Designing a minibinder against a DUF1697 domain-containing protein from Streptococcus parauberis

Target sequence: MDFILLLRGINVGGNHSVKMAELKENLTNLELDNVTSYINSGNLFFSSLESQDALQVMLESYFKNNYSFDIPFLLISQTDYQKEFEALPEWWQEDYFRKNALFFLPNTKNEDIDNFLEIANFSQDELIHIGEFAIYWIIKKEGAYPQSFYHTKFIKTKLYKLVSIRNFKTAYYLAFKQKHK

Starting binder, 65 residues: MAFYTGNSPEARALRYEIRGHPDAALENLPEEIHDLSPETKREVVAAFIAAKPELKKQLLKLLKQ

The two are predicted to dock like this:
Amino acid sequence: MDFILLLRGINVGGNHSVKMAELKENLTNLELDNVTSYINSGNLFFSSLESQDALQVMLESYFKNNYSFDIPFLLISQTDYQKEFEALPEWWQEDYFRKNALFFLPNTKNEDIDNFLEIANFSQDELIHIGEFAIYWIIKKEGAYPQSFYHTKFIKTKLYKLVSIRNFKTAYYLAFKQKHK
Amino acid sequence: MAFYTGNSPEARALRYEIRGHPDAALENLPEEIHDLSPETKREVVAAFIAAKPELKKQLLKLLKQ
Repeated sequence: MDFILLLRGINVGGNHSVKMAELKENLTNLELDNVTSYINSGNLFFSSLESQDALQVMLESYFKNNYSFDIPFLLISQTDYQKEFEALPEWWQEDYFRKNALFFLPNTKNEDIDNFLEIANFSQDELIHIGEFAIYWIIKKEGAYPQSFYHTKFIKTKLYKLVSIRNFKTAYYLAFKQKHK
Repeated sequence: MAFYTGNSPEARALRYEIRGHPDAALENLPEEIHDLSPETKREVVAAFIAAKPELKKQLLKLLKQ
């Protein structure tokens, strides 16, 4: 099965340095197949015959033992994520000022999402879709961005710490392993 | 000098985030800077240096990549 591994908060201005070449070599030495990466924000792909639960436990141990800092991560089936991406609302494919996918870290619970929705105050220029793997969130136009819930309040919410954010170009690449045009 | 400075929506959003929430914006930097033009990259790096002067040396290295 093909998997996507997303790391949160790496390579941020000289903090939490993770060298992608070294990480790919180490993951290959852990017998993960066809290990590749996309850009420097911690997007990795591999194949394995192990169950997702077994891979989760192995990767938790690997990151705990090989880095002096915490690296939150999520592991998802590429096939299942691609199916979700292809079934997203039509507006997700439209051209808007800001389009983000907020991937759930493994400790995110349904009640965390429900609590977020209770406090959220989306502007008229925001659209949101709650998927299995991510929240898909757009802000329609630049003039609306400074006042958006995304910009003004979301960073202060609990859910902000329970997701790993990618822009549309990256979210598309994760689904198809091809750059969006 | 004349140059094409096409700013992506992503780069413009990042500059808003640097002004309001520089630590959160820094977390997004590796993804957002990947496709920026050299001119836009310099502007973004300068904004981060203004917000996070202690990271100046590391931020300047991004202009060489």

The binder meets the target mainly through its first two helices and the loop between them. In helix 1, binder residues P9, R12, A13, Y16 and E17 cover a patch formed by the target's F97, R98, E142, Y145 and P146. Binder H21 and A24 lie against the target helix that carries H151 and I155. Helix 2 continues across the target loops around R8, V12 and I39 and reaches the strand ending at N167, while binder Q58, in helix 4, rests on target G14.

All structures and changes in binding described here come from computation, and none has been measured. Each variant is built on, and compared with, the baseline, meaning the best design up to that point.

Variant 1. E27K is predicted to be damaging. In the baseline, binder E27 in helix 2 forms a salt bridge with target R8, hydrogen-bonds to target Y160 and lies against target V12. Lysine reverses the charge, putting a positive group where it would face an arginine. The variant cannot be placed reliably on the target, so its contacts are unknown, but repulsion in place of an ion pair is a reasonable inference. E27 stays.

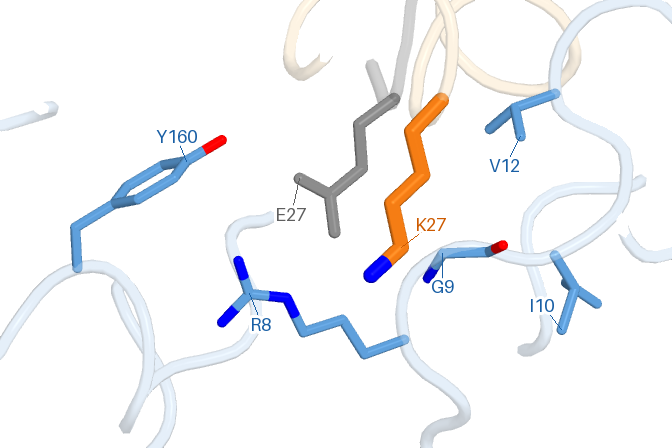
E27K overlaid on the baseline pose, with the old side chain in gray, the new one in orange and target residues, including R8, V12 and Y160, in blue. The close-ups each come from a single predicted structure, whose polar contacts are dashed; the text follows the consensus of the predictions, so the two can differ.

Variant 2. With H21W, the modelled interface deteriorates. Binder H21, in the loop after helix 1, makes a hydrogen bond to the backbone of target H151 and touches target I155. Tryptophan also has a ring NH, but on a much larger frame, and it may be unable to reach the same backbone without crowding its neighbours. No dependable binding mode emerges, and the histidine is kept.

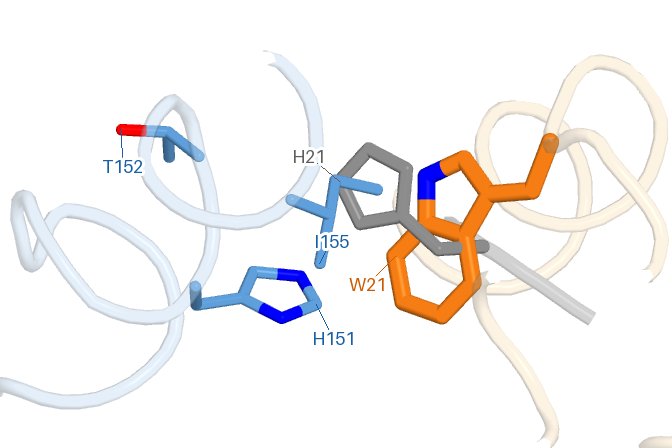
H21W near target residues H151, T152 and I155.

Variant 3. A24S is predicted to diminish binding. The methyl group of binder A24, in helix 2, sits against target I155. Serine adds only a hydroxyl, yet the position of the binder becomes uncertain. A likely explanation is that a polar group pressed against isoleucine gives up water without finding a hydrogen-bond partner. Serine also favors helices less than alanine does. The baseline is unchanged.

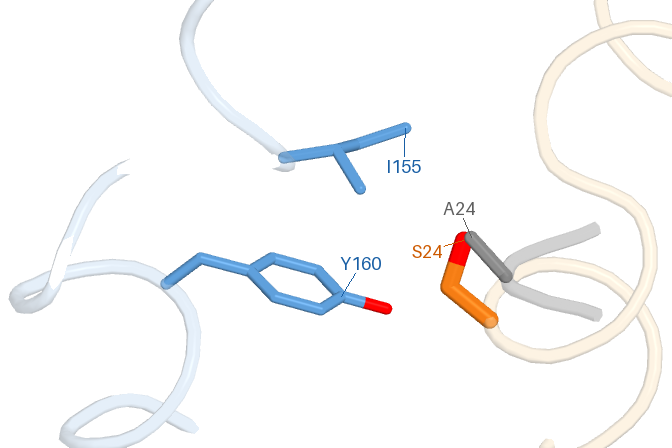
A24S superimposed on the baseline pose, beside target I155 and Y160.

Variant 4. The modelled interface deteriorates under L26F+E27R. Both binder positions are in helix 2 and touch target V12 in the baseline, and E27 also pairs with target R8. The new model is too uncertain to show where either replacement goes. Arginine repeats the charge reversal of variant 1, which could be enough to explain the result, so the cost of the bulkier phenylalanine cannot be judged separately. Neither substitution is retained.

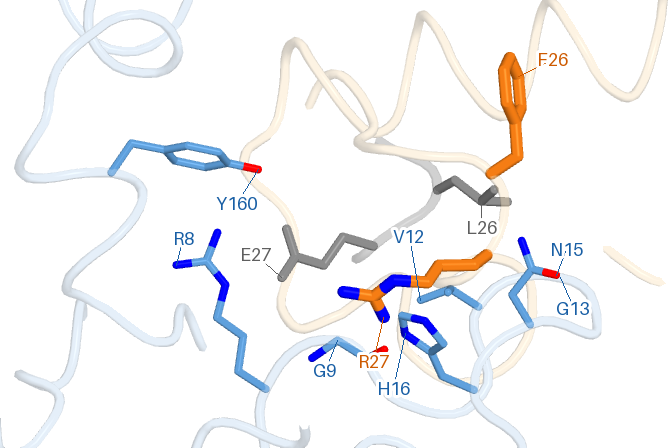
L26F+E27R laid onto the baseline pose, with target residues including R8, V12, G13 and Y160.

Variant 5. E10R+Y16Q is predicted to be damaging. In helix 1, binder E10 only grazes target R98, N167 and K169, whereas binder Y16 lies against target E142, Y145 and P146. Arginine would bring a positive charge near two basic target residues, and glutamine removes a broad aromatic surface. Either could hurt, and with no trustworthy arrangement of the complex the two effects cannot be separated. The pair is dropped.

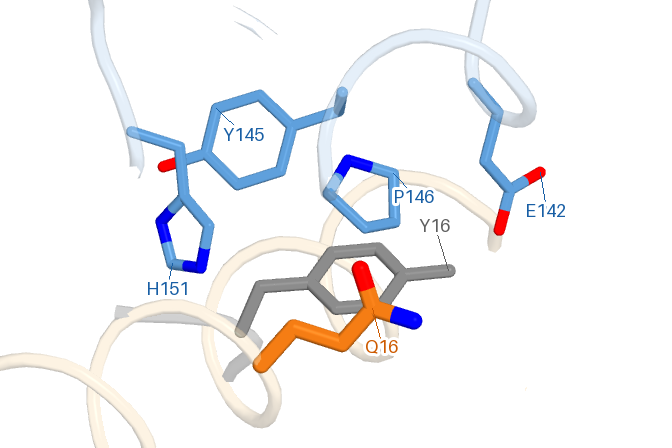
The Y16Q substitution of this pair, with target E142, Y145, P146 and H151.

Variant 6. For H21F, the prediction is diminished binding. Phenylalanine is closer to histidine in size than tryptophan is and could in principle cover target I155, but its ring cannot hydrogen-bond to the backbone of target H151. Again the binder has no well-defined placement. Together, the two replacements suggest that binder position 21 needs a compact ring with a correctly placed polar atom, and that aromatic character alone is insufficient. H21 remains.

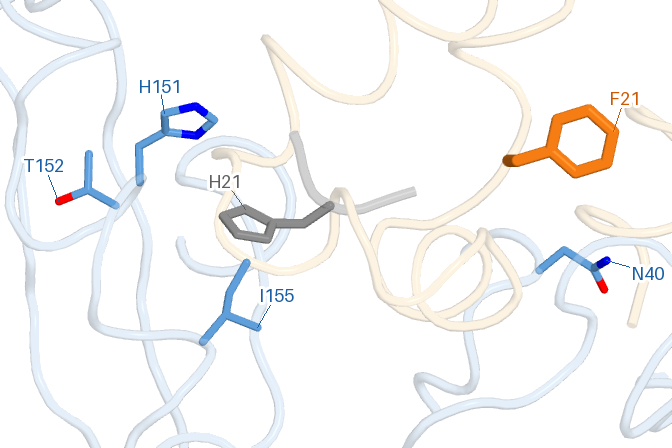
H21F overlaid on the baseline pose, near target N40, H151, T152 and I155.

Variant 7. Y16N is predicted to diminish binding. This time binder position 16 changes alone, and the model offers no convincing complex. Asparagine is short and polar, and probably cannot cover target Y145 and P146 as tyrosine does. Aromatic rings make good partners for both proline and other aromatic rings. The same loss may have contributed in variant 5, and the baseline keeps Y16.

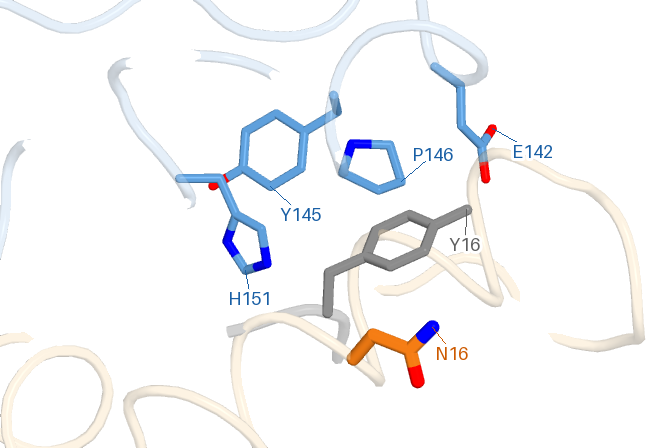
Y16N set onto the baseline pose, facing target E142, Y145, P146 and H151.

Variant 8. E17R makes the modelled interface deteriorate. Binder E17, in helix 1, forms a salt bridge with target R98 and both touches and hydrogen-bonds to target Y145. The arginine variant gives no reliable contacts to inspect. A long, positively charged side chain is plausibly unwelcome so close to target R98, and the substitution is discarded.

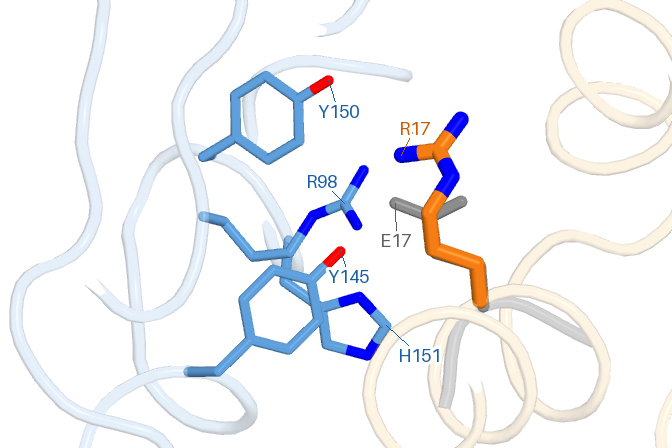
E17R with target residues R98, Y145, Y150 and H151.

Variant 9. Y16F+E31R is predicted to be damaging, and it leaves the docking unresolved. Phenylalanine keeps the ring at binder position 16 and removes only the hydroxyl. The change in helix 2 is more drastic: binder E31 hydrogen-bonds to target T170 and N167, including the backbone of the latter, and lies against target I39 and R166. Arginine is a hydrogen-bond donor and could hardly stand in for an accepting carboxylate. That makes E31R the likelier cause, although neither change is tested alone. Both are set aside.

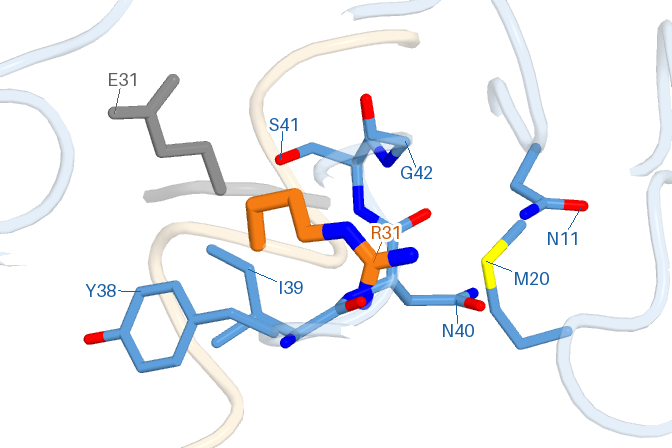
The E31R substitution of this pair, overlaid on the baseline pose near target residues including Y38, I39, N40 and S41.

Variant 10. With G20D, the modelled interface improves. Binder G20, at the end of helix 1, has no lasting contact with the target. Aspartate reaches target H151, rests against it and forms a hydrogen bond. Elsewhere, binder E10 gains a salt bridge with target K169. The benefit probably comes from giving the target histidine a short polar partner without removing any existing side chain. This variant becomes the baseline.

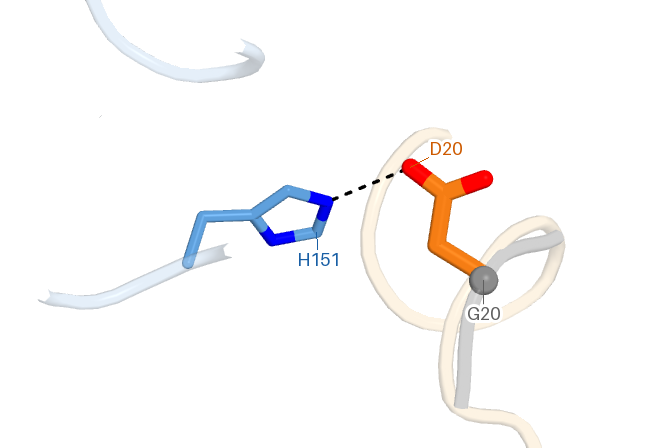
G20D beside target H151.

Variant 11. L60E+K61E is predicted to boost binding. Both binder positions lie in helix 4, and neither has a steady contact with the target before or after, so direct contacts do not explain the gain. The pair makes the binder more negative, which might suit a site containing target R8, R98, R166 and K169, or it might affect the binder's own helix. These are conjectures, and neither substitution can be credited alone. Both are carried forward.

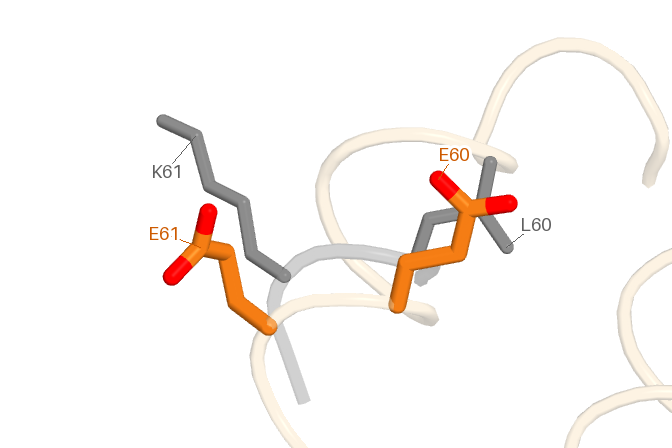
L60E+K61E on the binder, with no target residue close enough to be drawn.

Variant 12. E10Q is predicted to be advantageous. Binder E10 gives up its salt bridge with target K169, and the glutamine merely brushes target R98, N167 and K169. Meanwhile binder Y16 gains contact with target F97, and binder E32 with target N167. An exposed salt bridge is often worth little because water competes for both charges, and the neutral amide may let neighbouring residues settle more closely. The result also shows that more negative charge is not always favored. Q10 joins the baseline.

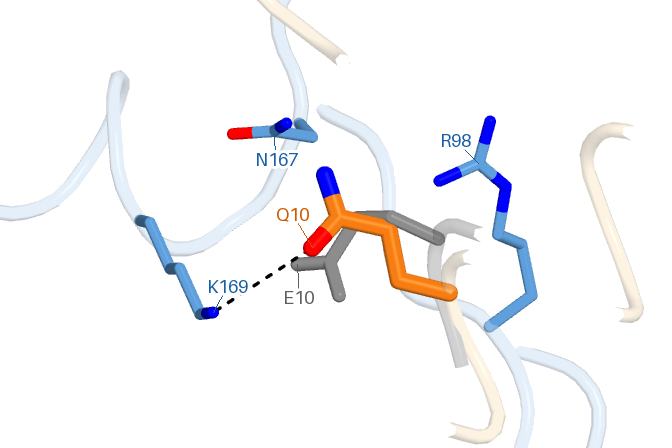
E10Q with target R98, N167 and K169.

Variant 13. Q58I is predicted to be tolerated, with no clear gain or loss. At this helix 4 position of the binder, glutamine and isoleucine both lie against target G13 and G14. Elsewhere, binder P30 loses contact with target S41. The glycine loop appears to offer a shallow surface that accepts either side chain, with no pocket to reward a hydrophobic one. The baseline retains Q58.

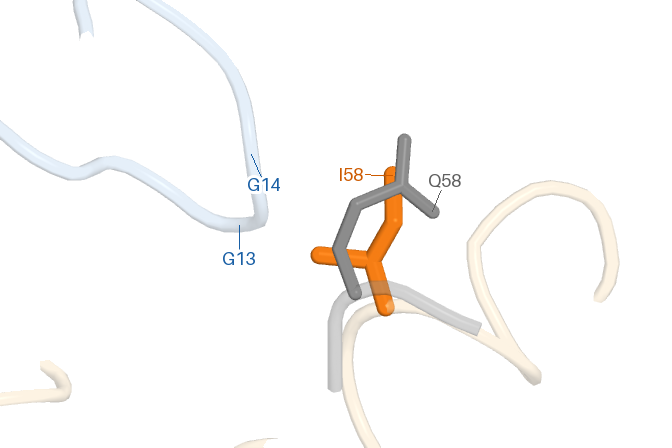
Q58I next to target G13 and G14.

Variant 14. A51V leaves the modelled interface about as good as before. Binder position 51 is in helix 3 and stays clear of the target with either residue. Three contacts disappear elsewhere: binder A13 with target Y145, binder Y16 with target F97, and binder P30 with target S41. Since the outcome hardly moves, these may be marginal contacts that come and go with small shifts. The valine is not adopted.

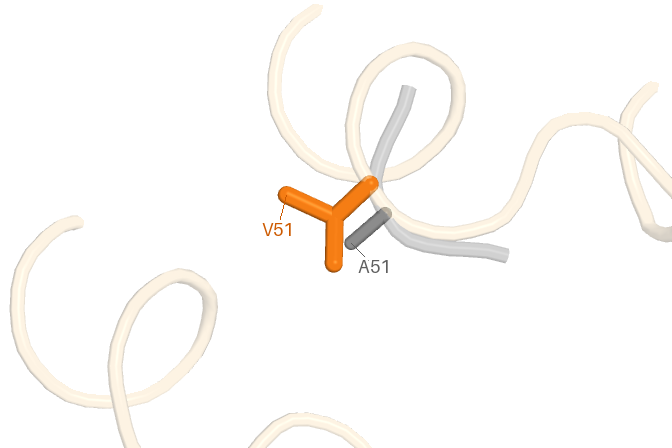
A51V on the binder, with no target residue near enough to be shown.

Variant 15. E17M+A51V is predicted to be tolerated, with binding essentially unchanged. Binder V51 again makes no contact. Binder position 17 loses its salt bridge with target R98 and its hold on target Y145, and the methionine lies against target I155 instead. Nearby, binder A13 loses contact with target Y145, and binder Y16 loses its contact with target F97 and its hydrogen bond to target E142. In return, binder A24 touches target Y160, binder E31 hydrogen-bonds to target S41, and binder D35 pairs with target K169. Gains and losses seem to balance. The salt bridge at position 17 is therefore dispensable in this setting, which suggests that the trouble with E17R was the arginine itself, though that test used an earlier baseline. Neither change is kept.

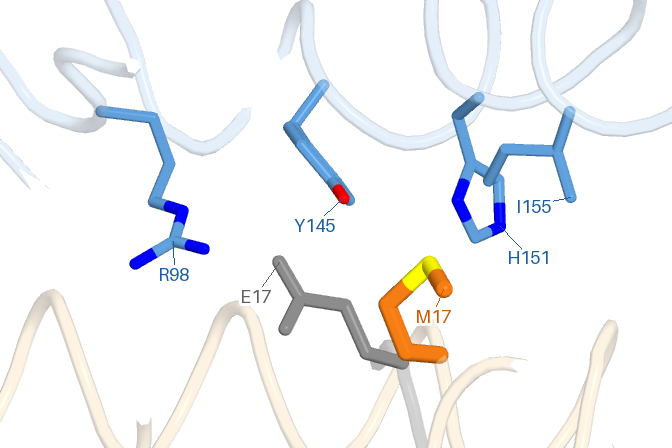
The E17M substitution of this pair, with target R98, Y145, H151 and I155.

Variant 16. Under R12L+L26Y, the modelled interface deteriorates. Binder L12, in helix 1, still touches target F97 and E142 but cannot form the salt bridge that arginine made with E142. Binder Y26 keeps the contact with target V12 and adds a hydrogen bond to its backbone. Other links also appear: binder R15 with target E142, binder E31 with target S41, and binder D35 with target K169. However, binder Y16 no longer lies against target F97 or E142, and binder E27 loses its close packing with target R8. The new polar links evidently do not make up for what is disturbed, though the cost cannot be assigned to one substitution. The baseline stands.

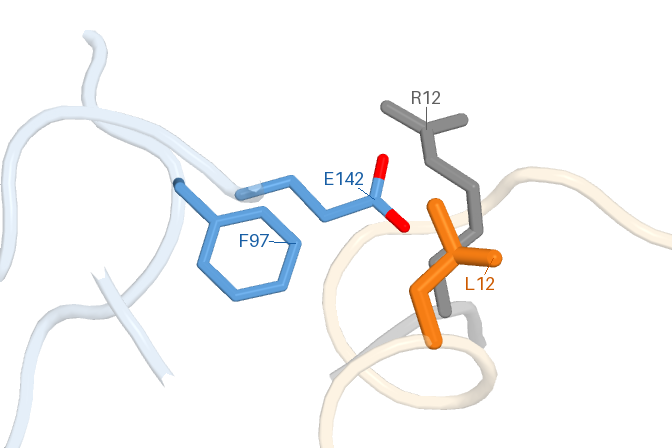
The R12L substitution of this pair, beside target F97 and E142.

The best design overall is variant 12, which carries E10Q+G20D+L60E+K61E. It is predicted to bind far better than the starting design, and its interface is modelled with confidence.

Final binder: MAFYTGNSPQARALRYEIRDHPDAALENLPEEIHDLSPETKREVVAAFIAAKPELKKQLEELLKQ

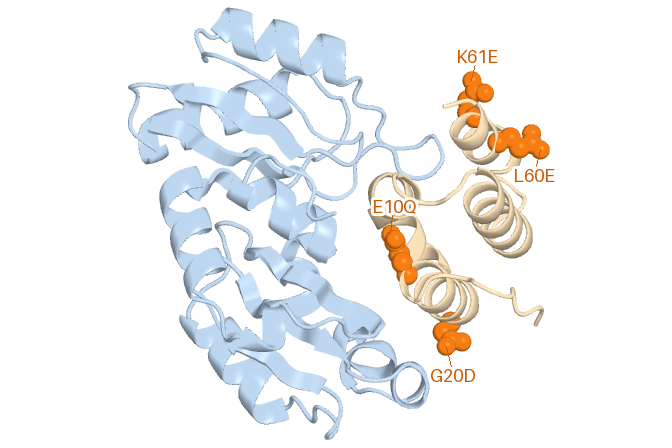
The whole final complex, with the target in pale blue, the binder in pale orange and the side chains that differ from the start as orange spheres.

For this target, the predictions favor a helix 1 that covers target F97, Y145 and P146, with tyrosine at binder position 16 and, on less direct evidence, arginine at 12 to pair with target E142. Around target H151 and I155, they favor aspartate at binder position 20, histidine at 21 and a small nonpolar alanine at 24. In helix 2, binder glutamates serve target R8 from position 27, target N167 and T170 from 31, and target R98 from 32, although position 32 is never varied. Glutamate at binder position 17 also meets target R98, but methionine is tolerated there.

At the edge of the site, the predictions prefer glutamine to glutamate at binder position 10. They also favor glutamates together at 60 and 61, away from the target, and are indifferent to the changes tried at 51 and 58. They argue against positive charge at binder positions 17 and 27, and probably 31, against larger aromatic rings at 21, against a hydroxyl at 24, and against trading the ring at 16 for a small amide.